Computed lessons from a minibinder against a glyoxalase-fold domain of Micavibrio aeruginosavorus

The target is a glyoxalase/fosfomycin resistance/dioxygenase domain-containing protein from the bacterium Micavibrio aeruginosavorus, and the sequence used may be only one domain of it.

Target sequence: MGSFYPILVSEKLIDTVNFYEDFFGFVPAIEKDGYVMLKGHDNPDLKIAIFDAKHECVSERVPPVQGLIISLEVADAKAAYDRLYMEGLELYKEYGHDIHGKPHFVVYDPNRVLVNVHEKTLVPDCLPF

The site joins the target's N-terminal loop, where Phe4, Tyr5 and Pro6 offer greasy and aromatic surface, to a β-strand running through Leu68, Ile69, Ile70, Ser71, Leu72 and Glu73. Beside these lie Ile7, Phe26, Leu46, Ile48 and Phe51, and a loop carrying Val58, Arg61, Pro63 and Pro64. It is a largely nonpolar surface with an exposed strand and a few charges at its margins.

The binder is a minibinder of 63 residues.

Starting binder sequence: SDGMKVVFEFVDPDNPDAPPYQGPMGVEVDDDESDEELDEAFAGAPEYAQETMKAMAKIIRNH

Predicted starting complex, target first:
């Protein structure tokens, strides 16, 4: 029926949708009052759901998410960094290599969730910071 | 090409230097699963990640 995917609870629903759409190529697939489902433009199996913090499905049921990292695998992390650098995104970690030697950088989303953009290919390992 | 992948991870608030726990990819959430079945699916995860993943799974099932 469906797969497990990240759910973001946000006080900044529209800003958050715009962030993932504008910078990472997600598209809104479902839009309801206080809820947006994002899917990857070229891969509909990539899903992120965003709920307004006051939405009835989440307001009393989901604890505040702390320590959440969304890892996005991209083909060319340097090209993504150069493009996003010109957009003025707030960096948690500038472009470089992780302790395994893989290219990556880390930005904040509008909710201060960490977004790790990296060139891992299949199943990502845990990421030291 | 493989395309973009999404994985989410959780940091232990009591030990932020430890490697983050990687959330499951490929876990199926069917609309007829009971709360008990969903709770069991994540019982192997660290406590700091379990409640959030269980809540996410129940929202996914119901939505």
């Amino acid at each position: 029926m469906g797969s497990f995917y990240p759910i973001l609870v946000s006080e900044k629903l529209i800003d958050t949708v715009n962030f993932y759409e504008d910078f990472f190529g997600f598209v809104p697939a479902i839009e309801k009052d206080g809820y947006v489902m994002l899917k990857g433009h070229d891969n509909p199996d990539l899903k992120i759901a965003i709920f307004d913090a006051k939405h009835e499905c989440v307001s009393e049921r989901v604890p505040p998410v702390q320590g959440l990292i969304i890892s996005l695998e991209v083909a060319d992390a340097k090209a993504a960094y150069d493009r996003l650098y010109m957009e003025g995104l707030e960096l948690y970690k500038e472009y470089g290599h992780d302790i395994h030697g893989k290219p990556h950088f880390v930005v904040y989303d509008p909710n201060r969730v960490l977004v790790n953009v990296h060139e891992k290919t299949l199943v990502p390992d845990c990421l030291p910071f | 090409s493989d395309g973009m992948k999404v994985v989410f991870e959780f940091v232990d608030p009591d030990n932020p230097d430890a490697p983050p726990y990687q959330g499951p990819m490929g876990v199926e959430v069917d609309d007829d699963e009971s709360d008990e079945e969903l709770d069991e699916a994540f019982a192997g995860a660290p406590e700091y990640a379990q409640e959030t993943m269980k809540a996410m799974a129940k929202i996914i099932r119901n939505h």

In the starting model, the binder's first strand, residues 4 to 10, paired with the target strand through backbone hydrogen bonds. Its second helix laid Met53, Met56, Ala57, Ile59 and Ile60 against target Phe4, Ile7 and their neighbors. Every structure here, and every gain, loss or neutral result, was computed, not measured in an experiment. Each variant was compared with the best design so far, called the reference.

The first variant was K5F/M56I. Binder Lys5, on the first strand, shared backbone hydrogen bonds with target Glu73 and lay against it, while Met56, on the second helix, packed against target Phe4 and Ile7. The variant ranked worse, and the reference stayed as it was. Neither new side chain could be placed with confidence at the interface. Losing a positive charge beside Glu73 may have contributed, but the two substitutions were not separated.

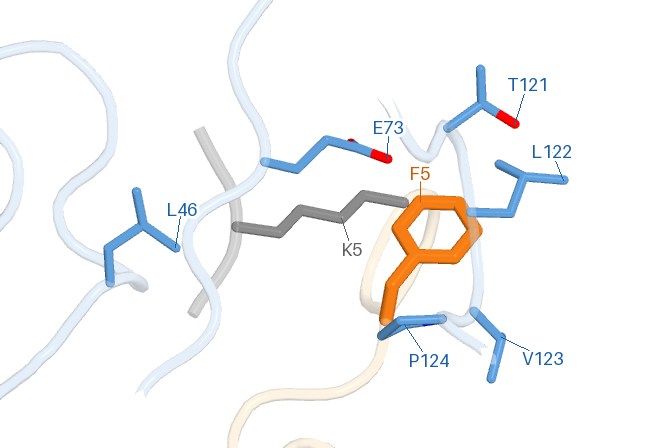
Close-up of K5F laid onto the earlier design's pose, with the old side chain gray, the new one orange, and target residues Leu46, Glu73, Thr121, Leu122, Val123 and Pro124 blue. The close-ups each come from a single predicted structure, whose polar contacts are dashed; the text follows the consensus of the predictions, so the two can differ.

Next came V11I, in the loop just after the first strand. Val11 made backbone hydrogen bonds with target Gly67 and touched Gly67 and Ile69. The modelled interaction was essentially unchanged, and the substitution was not carried forward. Ile11 kept all of those contacts, so the extra carbon probably added little by itself.

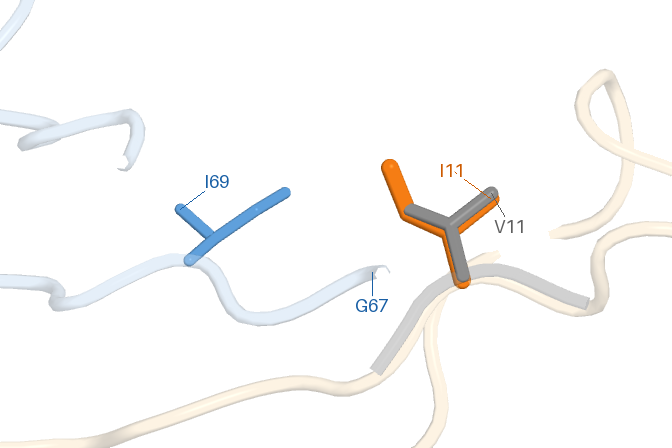
Close-up of V11I with target residues Gly67 and Ile69.

M56L then tested the second helix alone, where Met56 lay against target Phe4 and Ile7. This variant ranked worse and was dropped. Leu56 had no reliably modelled position, so its contacts cannot explain the drop. One possibility is that a shorter, branched side chain fills this spot less well than the long, flexible methionine.

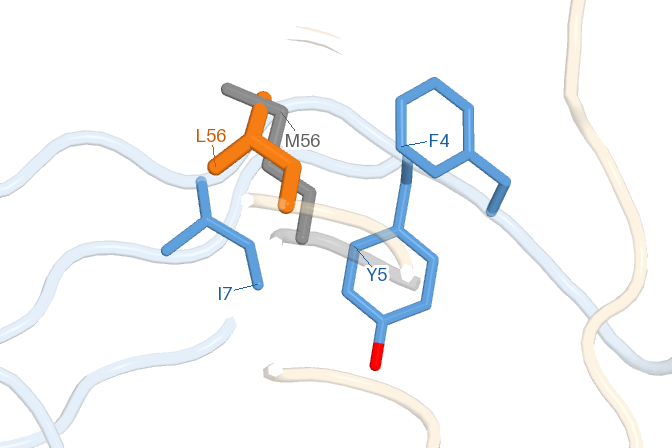
Close-up of M56L with target residues Phe4, Tyr5 and Ile7.

F8I changed the middle of the first strand, where Phe8 packed against target Phe4, Tyr5, Pro6 and Leu68. The modelled interaction got stronger, and Ile8 entered the reference. It kept Pro6 and Leu68 but gave up Phe4 and Tyr5, so the gain did not come from more contacts. A β-branched residue suits a strand, which may be part of the reason.

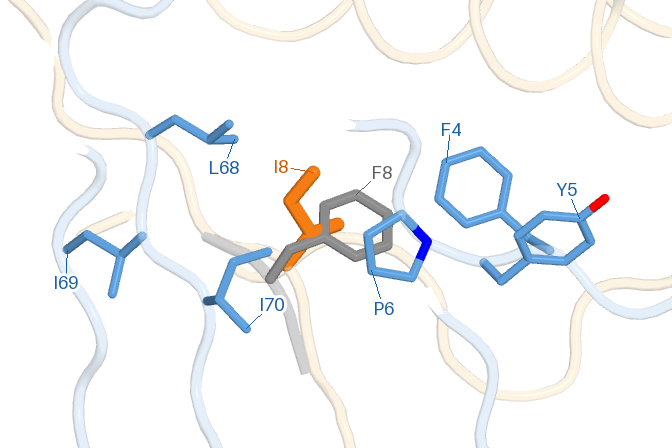
Close-up of F8I with target residues Phe4, Tyr5, Pro6, Leu68, Ile69 and Ile70.

D2P/V11I followed. Asp2, near the binder's N-terminus, had no steady contact with the target, and Val11 still held Gly67 and Ile69. The pair ranked better, and both substitutions were kept. Pro2 also made no steady contact and Ile11 repeated valine's, while binder Glu9 now packed on target Ile69. The contacts do not say which change helped, although V11I alone had been neutral in the earlier background.

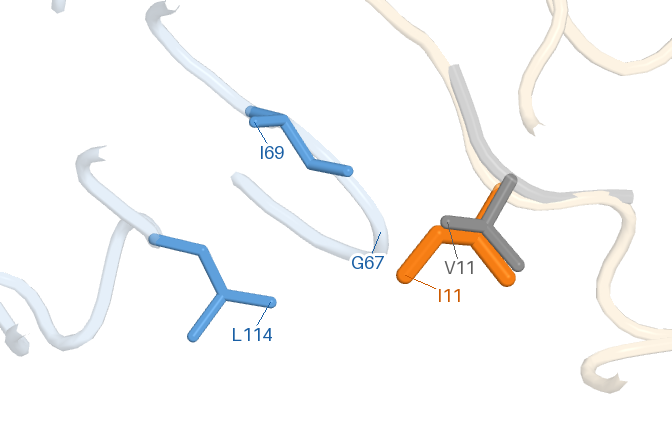
Close-up of V11I with target residues Gly67, Ile69 and Leu114.

In E9P/A55S, the first substitution fell on the pairing strand. Glu9 shared backbone hydrogen bonds with target Ile69, packed on it and hydrogen-bonded to Ser71; Ala55, on the second helix, packed on target Val62. The variant ranked far worse and was rejected, with neither new residue confidently placed. Proline has no backbone N–H to donate, which probably disrupted the strand pairing, though the contribution of A55S remains unknown.

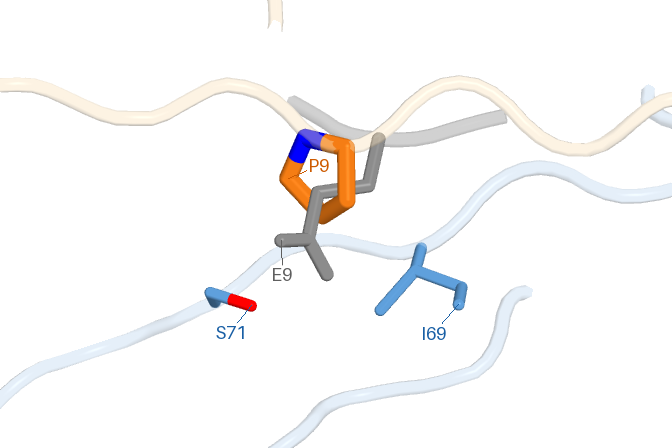
Close-up of E9P laid onto the earlier design's pose, with target residues Ile69 and Ser71.

I11F/P24Y brought two aromatic rings into binder loops. Ile11 bonded to target Gly67 through its backbone and packed on Gly67 and Ile69, while Pro24 packed on Phe4. The modelled interaction weakened, leaving the reference unchanged. Phe11 kept the backbone bonds but lost Ile69, and Tyr24 made only marginal contact with Phe4. The larger side chains may simply have fitted poorly, but their effects were not isolated.

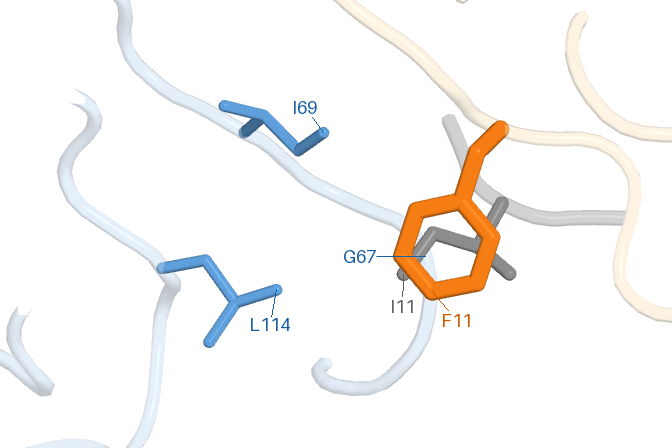
Close-up of I11F with target residues Gly67, Ile69 and Leu114.

G3A added a single methyl group to the loop before the first strand, where Gly3 came only marginally near target Glu73. It ranked better and joined the reference. Ala3 made backbone hydrogen bonds with target Phe24 and packed on Phe26 and Leu72. Binder Ser1 also settled, pairing with Phe23 through its backbone, packing on Val74 and hydrogen-bonding to the backbone of Asp76. Alanine is less flexible than glycine, which may have helped to order this end.

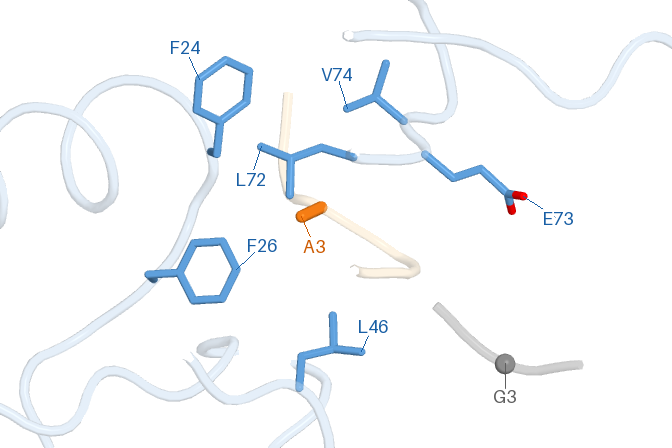
Close-up of G3A, the old binder laid onto the new pose, with target residues Phe24, Phe26, Leu46, Leu72, Glu73 and Val74.

M4E/N62D introduced two acids. Met4, on the first strand, shared backbone hydrogen bonds with target Glu73 and packed on Val74 and Ala75; Asn62, near the end of the second helix, had no steady contact. The variant ranked better, and both substitutions were retained. Asp62 formed a salt bridge with target Arg61, a plausible source of the gain. Glu4 kept its backbone bonds but placed a like charge near Glu73, so its own contribution is unclear.

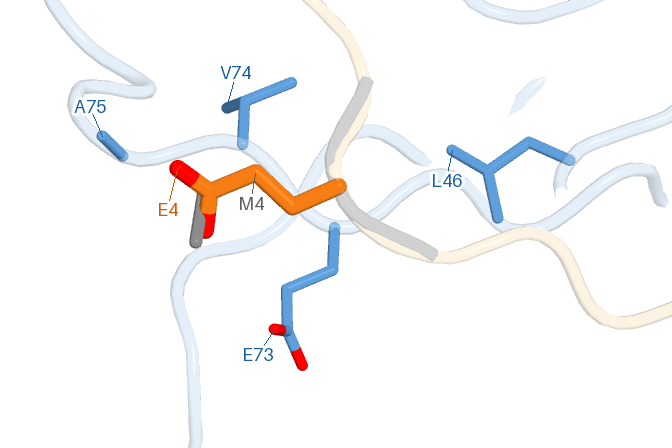
Close-up of M4E with target residues Leu46, Glu73, Val74 and Ala75.

V29G removed a side chain from a binder loop. Val29 bonded to target Gly2 through its backbone and packed on Phe4. Without it, the variant ranked worse and was set aside. Gly29 made backbone hydrogen bonds with both Met1 and Gly2, but its own packing on Phe4 disappeared, as did binder Met25's contacts with Phe4, Tyr5 and Pro6. Lost nonpolar packing is the likeliest reason.

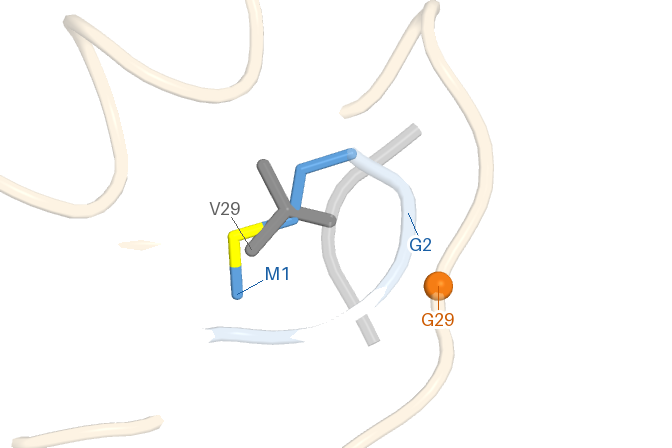
Close-up of V29G, the old binder laid onto the new pose, with target residues Met1 and Gly2.

A55K put a long, positively charged side chain on the second helix, where Ala55 had packed on target Val62. The ranking hardly moved, and the reference kept its alanine. Lys55 touched Arg61 and Pro63 instead. New contact with the proline may have been offset by placing one positive charge near another.

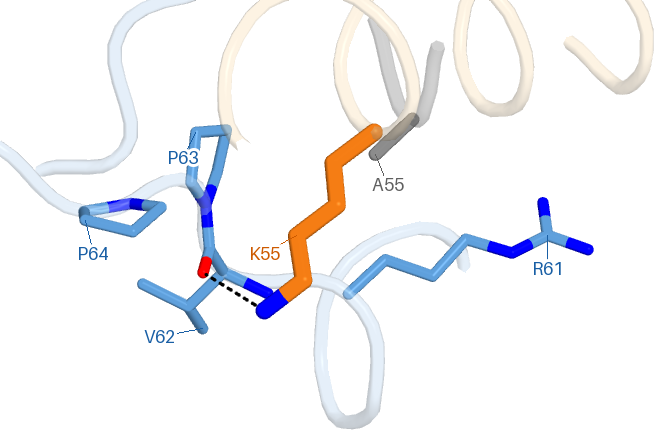
Close-up of A55K with target residues Arg61, Val62, Pro63 and Pro64.

I60Y changed a second-helix residue that packed on target Phe4, Tyr5 and Ile7. The modelled interaction got weaker, so Ile60 was retained. Tyr60 held the two aromatic residues but lost Ile7. Elsewhere, binder Val29 gave up its backbone bonds with Gly2. The bulkier, partly polar tyrosine probably suited this nonpolar pocket less well.

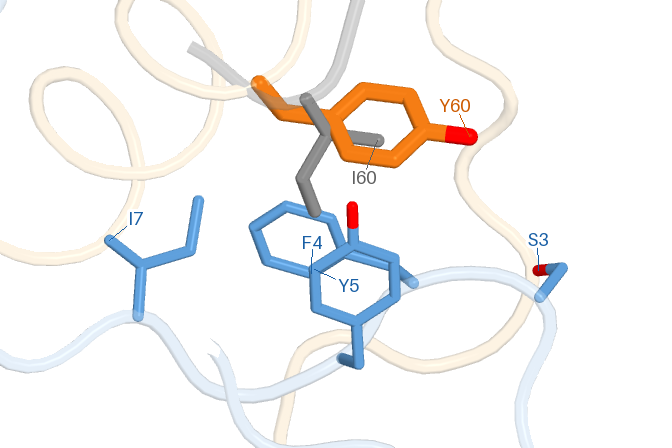
Close-up of I60Y with target residues Ser3, Phe4, Tyr5 and Ile7.

E4A/K5R altered neighboring strand residues. Both Glu4 and Lys5 shared backbone hydrogen bonds with target Glu73; Glu4 also brought a like charge near it, and Lys5 packed on it. The result was about level with the reference, which did not change. Ala4 and Arg5 preserved the backbone bonds, and Arg5 kept both the packing and the positive charge. That continuity may explain the small effect.

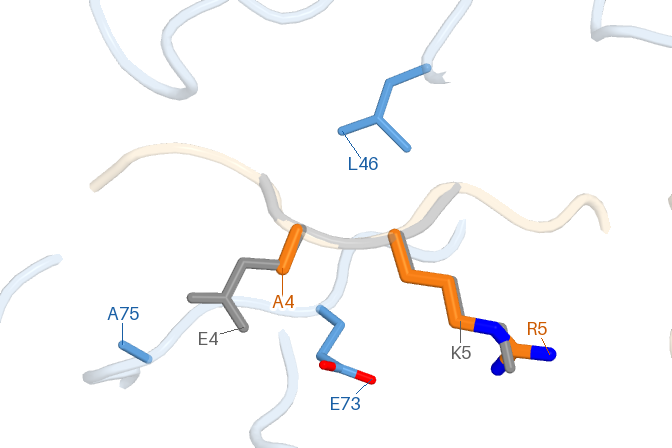
Close-up of K5R and E4A with target residues Leu46, Glu73 and Ala75.

E4M/I8F restored two earlier side chains in the newer background. Glu4 stood near target Glu73, while Ile8 packed on Phe4, Pro6 and Leu68. This variant ranked far worse and was discarded. Met4 regained Val74 and Ala75, and Phe8 added Tyr5, yet binder Val6 lost Phe26 and Met25 lost Phe4. The large ring may have disturbed its surroundings, but the pair does not assign the blame.

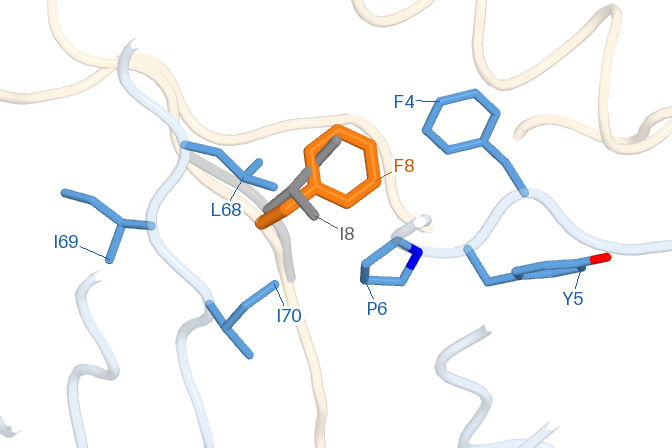
Close-up of I8F with target residues Phe4, Tyr5, Pro6, Leu68, Ile69 and Ile70.

V6I/E33L paired a strand substitution with one in a distant loop. Val6 packed on target Pro6, Phe26, Leu46, Ile48 and Leu72; Glu33 made no steady contact. The variant ranked better, and both changes were carried forward. Ile6 gained Ile70 while losing Phe26, and Leu33 still touched nothing steadily. A slightly larger nonpolar side chain may suit this greasy patch, though E33L could also have contributed.

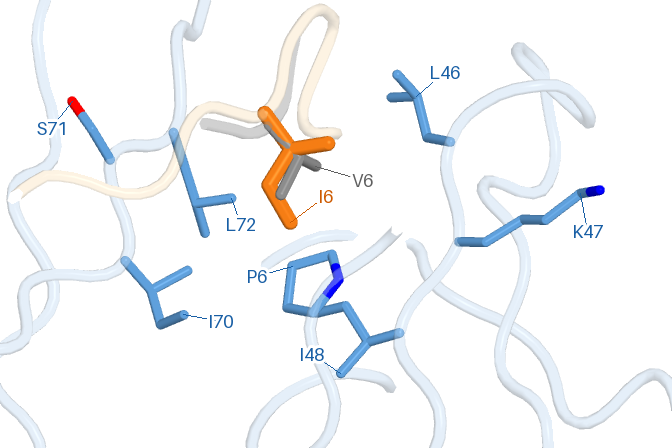
Close-up of V6I with target residues Pro6, Leu46, Lys47, Ile48, Ile70, Ser71 and Leu72.

P19R/F42L touched two outlying contacts: Pro19, in a loop, packed on target Ile99, and Phe42, on the first helix, packed on Phe4. The variant ranked worse, and neither substitution was adopted. Arg19 made only slight contact with Ile99 and His100, and Leu42 had no steady contact. Loss of nonpolar packing is a reasonable explanation, but the two losses cannot be weighed separately.

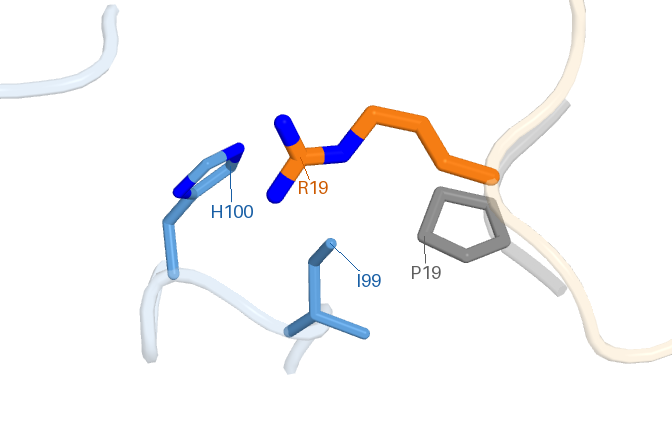
Close-up of P19R with target residues Ile99 and His100.

A57M enlarged a small residue on the second helix that packed on target Phe4. It ranked worse, and Ala57 stayed. Met57 still packed on Phe4, but binder Phe42 no longer did, and Thr52 lost its packing on Pro64. The longer side chain probably crowded out its neighbors.

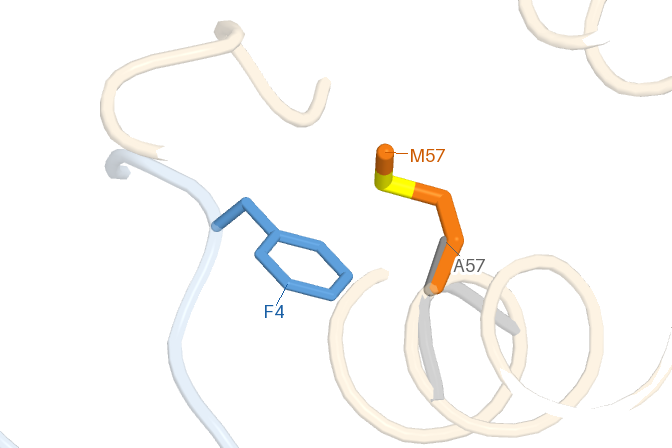
Close-up of A57M with target residue Phe4.

V29I/I59A made one side chain larger and another smaller. Val29 bonded to target Gly2 through its backbone and packed on Phe4, while Ile59, on the second helix, packed on Ile7, Phe51, Val58, Arg61 and Pro63. The modelled interaction weakened, and the reference stood. Ile29 reproduced valine's contacts, but Ala59 kept only Ile7. The lost packing at position 59 is the likelier cause, although the variant does not isolate it.

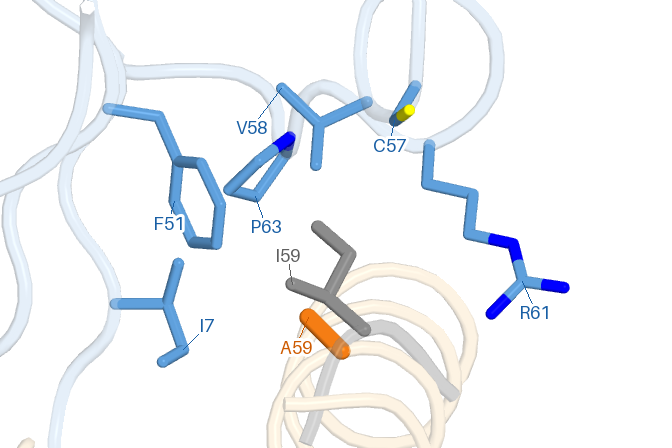
Close-up of I59A with target residues Ile7, Phe51, Cys57, Val58, Arg61 and Pro63.

A3G/I8F reversed two substitutions carried by the reference. Ala3 had backbone hydrogen bonds with target Phe24 and Asn43 and packed on Phe26 and Leu72; Ile8 packed on Phe4, Pro6 and Leu68. The variant ranked far worse and was not kept. Phe8 held the same three residues, but Gly3 barely reached Glu73 and Lys120. Ser1 lost its bonds with Phe23, and Glu4 lost its backbone pairing with Glu73. A looser N-terminal end may explain much of this, with the share due to Phe8 unresolved.

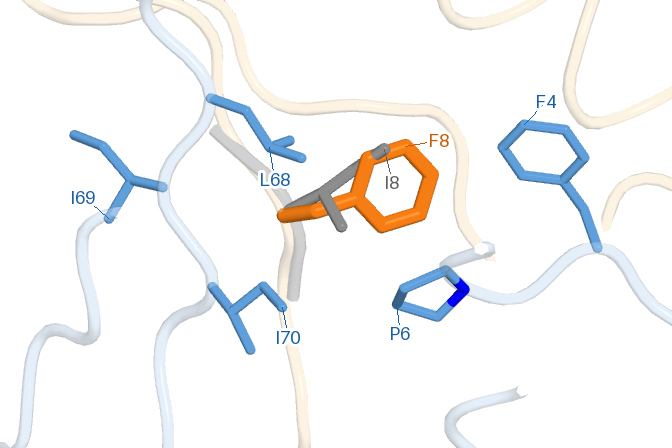
Close-up of I8F with target residues Phe4, Pro6, Leu68, Ile69 and Ile70.

The best design overall was therefore the V6I/E33L variant, which also carried D2P, G3A, M4E, F8I, V11I and N62D. It ranked far better than the starting design, and its predicted interface was confident.

Best binder sequence: SPAEKIVIEFIDPDNPDAPPYQGPMGVEVDDDLSDEELDEAFAGAPEYAQETMKAMAKIIRDH

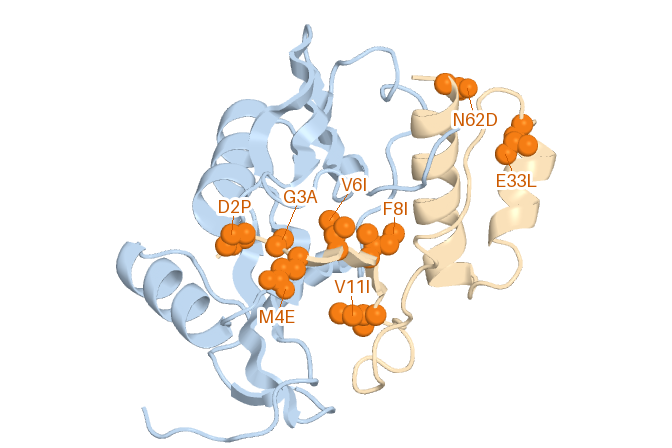
The whole final complex, with the target pale blue, the binder pale orange, and the side chains that differ from the start shown as orange spheres.

For this target, the predictions favor a binder whose first strand, from residue 4 to the loop at 11, keeps its backbone pairing with the target from Gly67 to Glu73. Proline at position 9 is best avoided, although its one trial also changed Ala55. Positions 6 and 8 face nonpolar surface and favor β-branched residues: isoleucine at 8 gained on its own, while isoleucine at 6 came with a second change. Returning phenylalanine to 8 accompanied two large losses, each alongside another substitution. At 11, valine or isoleucine looks safer than phenylalanine.

Just before the strand, alanine at 3 is favored over glycine, apparently helping the N-terminal end to pair with Phe23 and Phe24. Position 4 is less clear: glutamate arrived in a better pair, yet alanine there, with arginine at 5, did about as well. At 5, a positive charge beside Glu73 seems sensible.

The second helix should offer a nonpolar face to Phe4, Ile7 and the loop around Val58 and Pro63. Methionine at 56 and isoleucine at 60 outranked the single replacements tried; isoleucine at 59 probably matters too. Alanine at 57 should stay small, whereas 55 tolerated lysine. Valine at 29 supplies useful packing on Phe4 that glycine cannot. Near the helix end, an acid at 62 can meet Arg61, a plausible but unisolated benefit. Overall, the predictions favor intact strand pairing and well-fitted nonpolar side chains, with charges placed opposite their partners; more bulk or more contacts did not reliably help.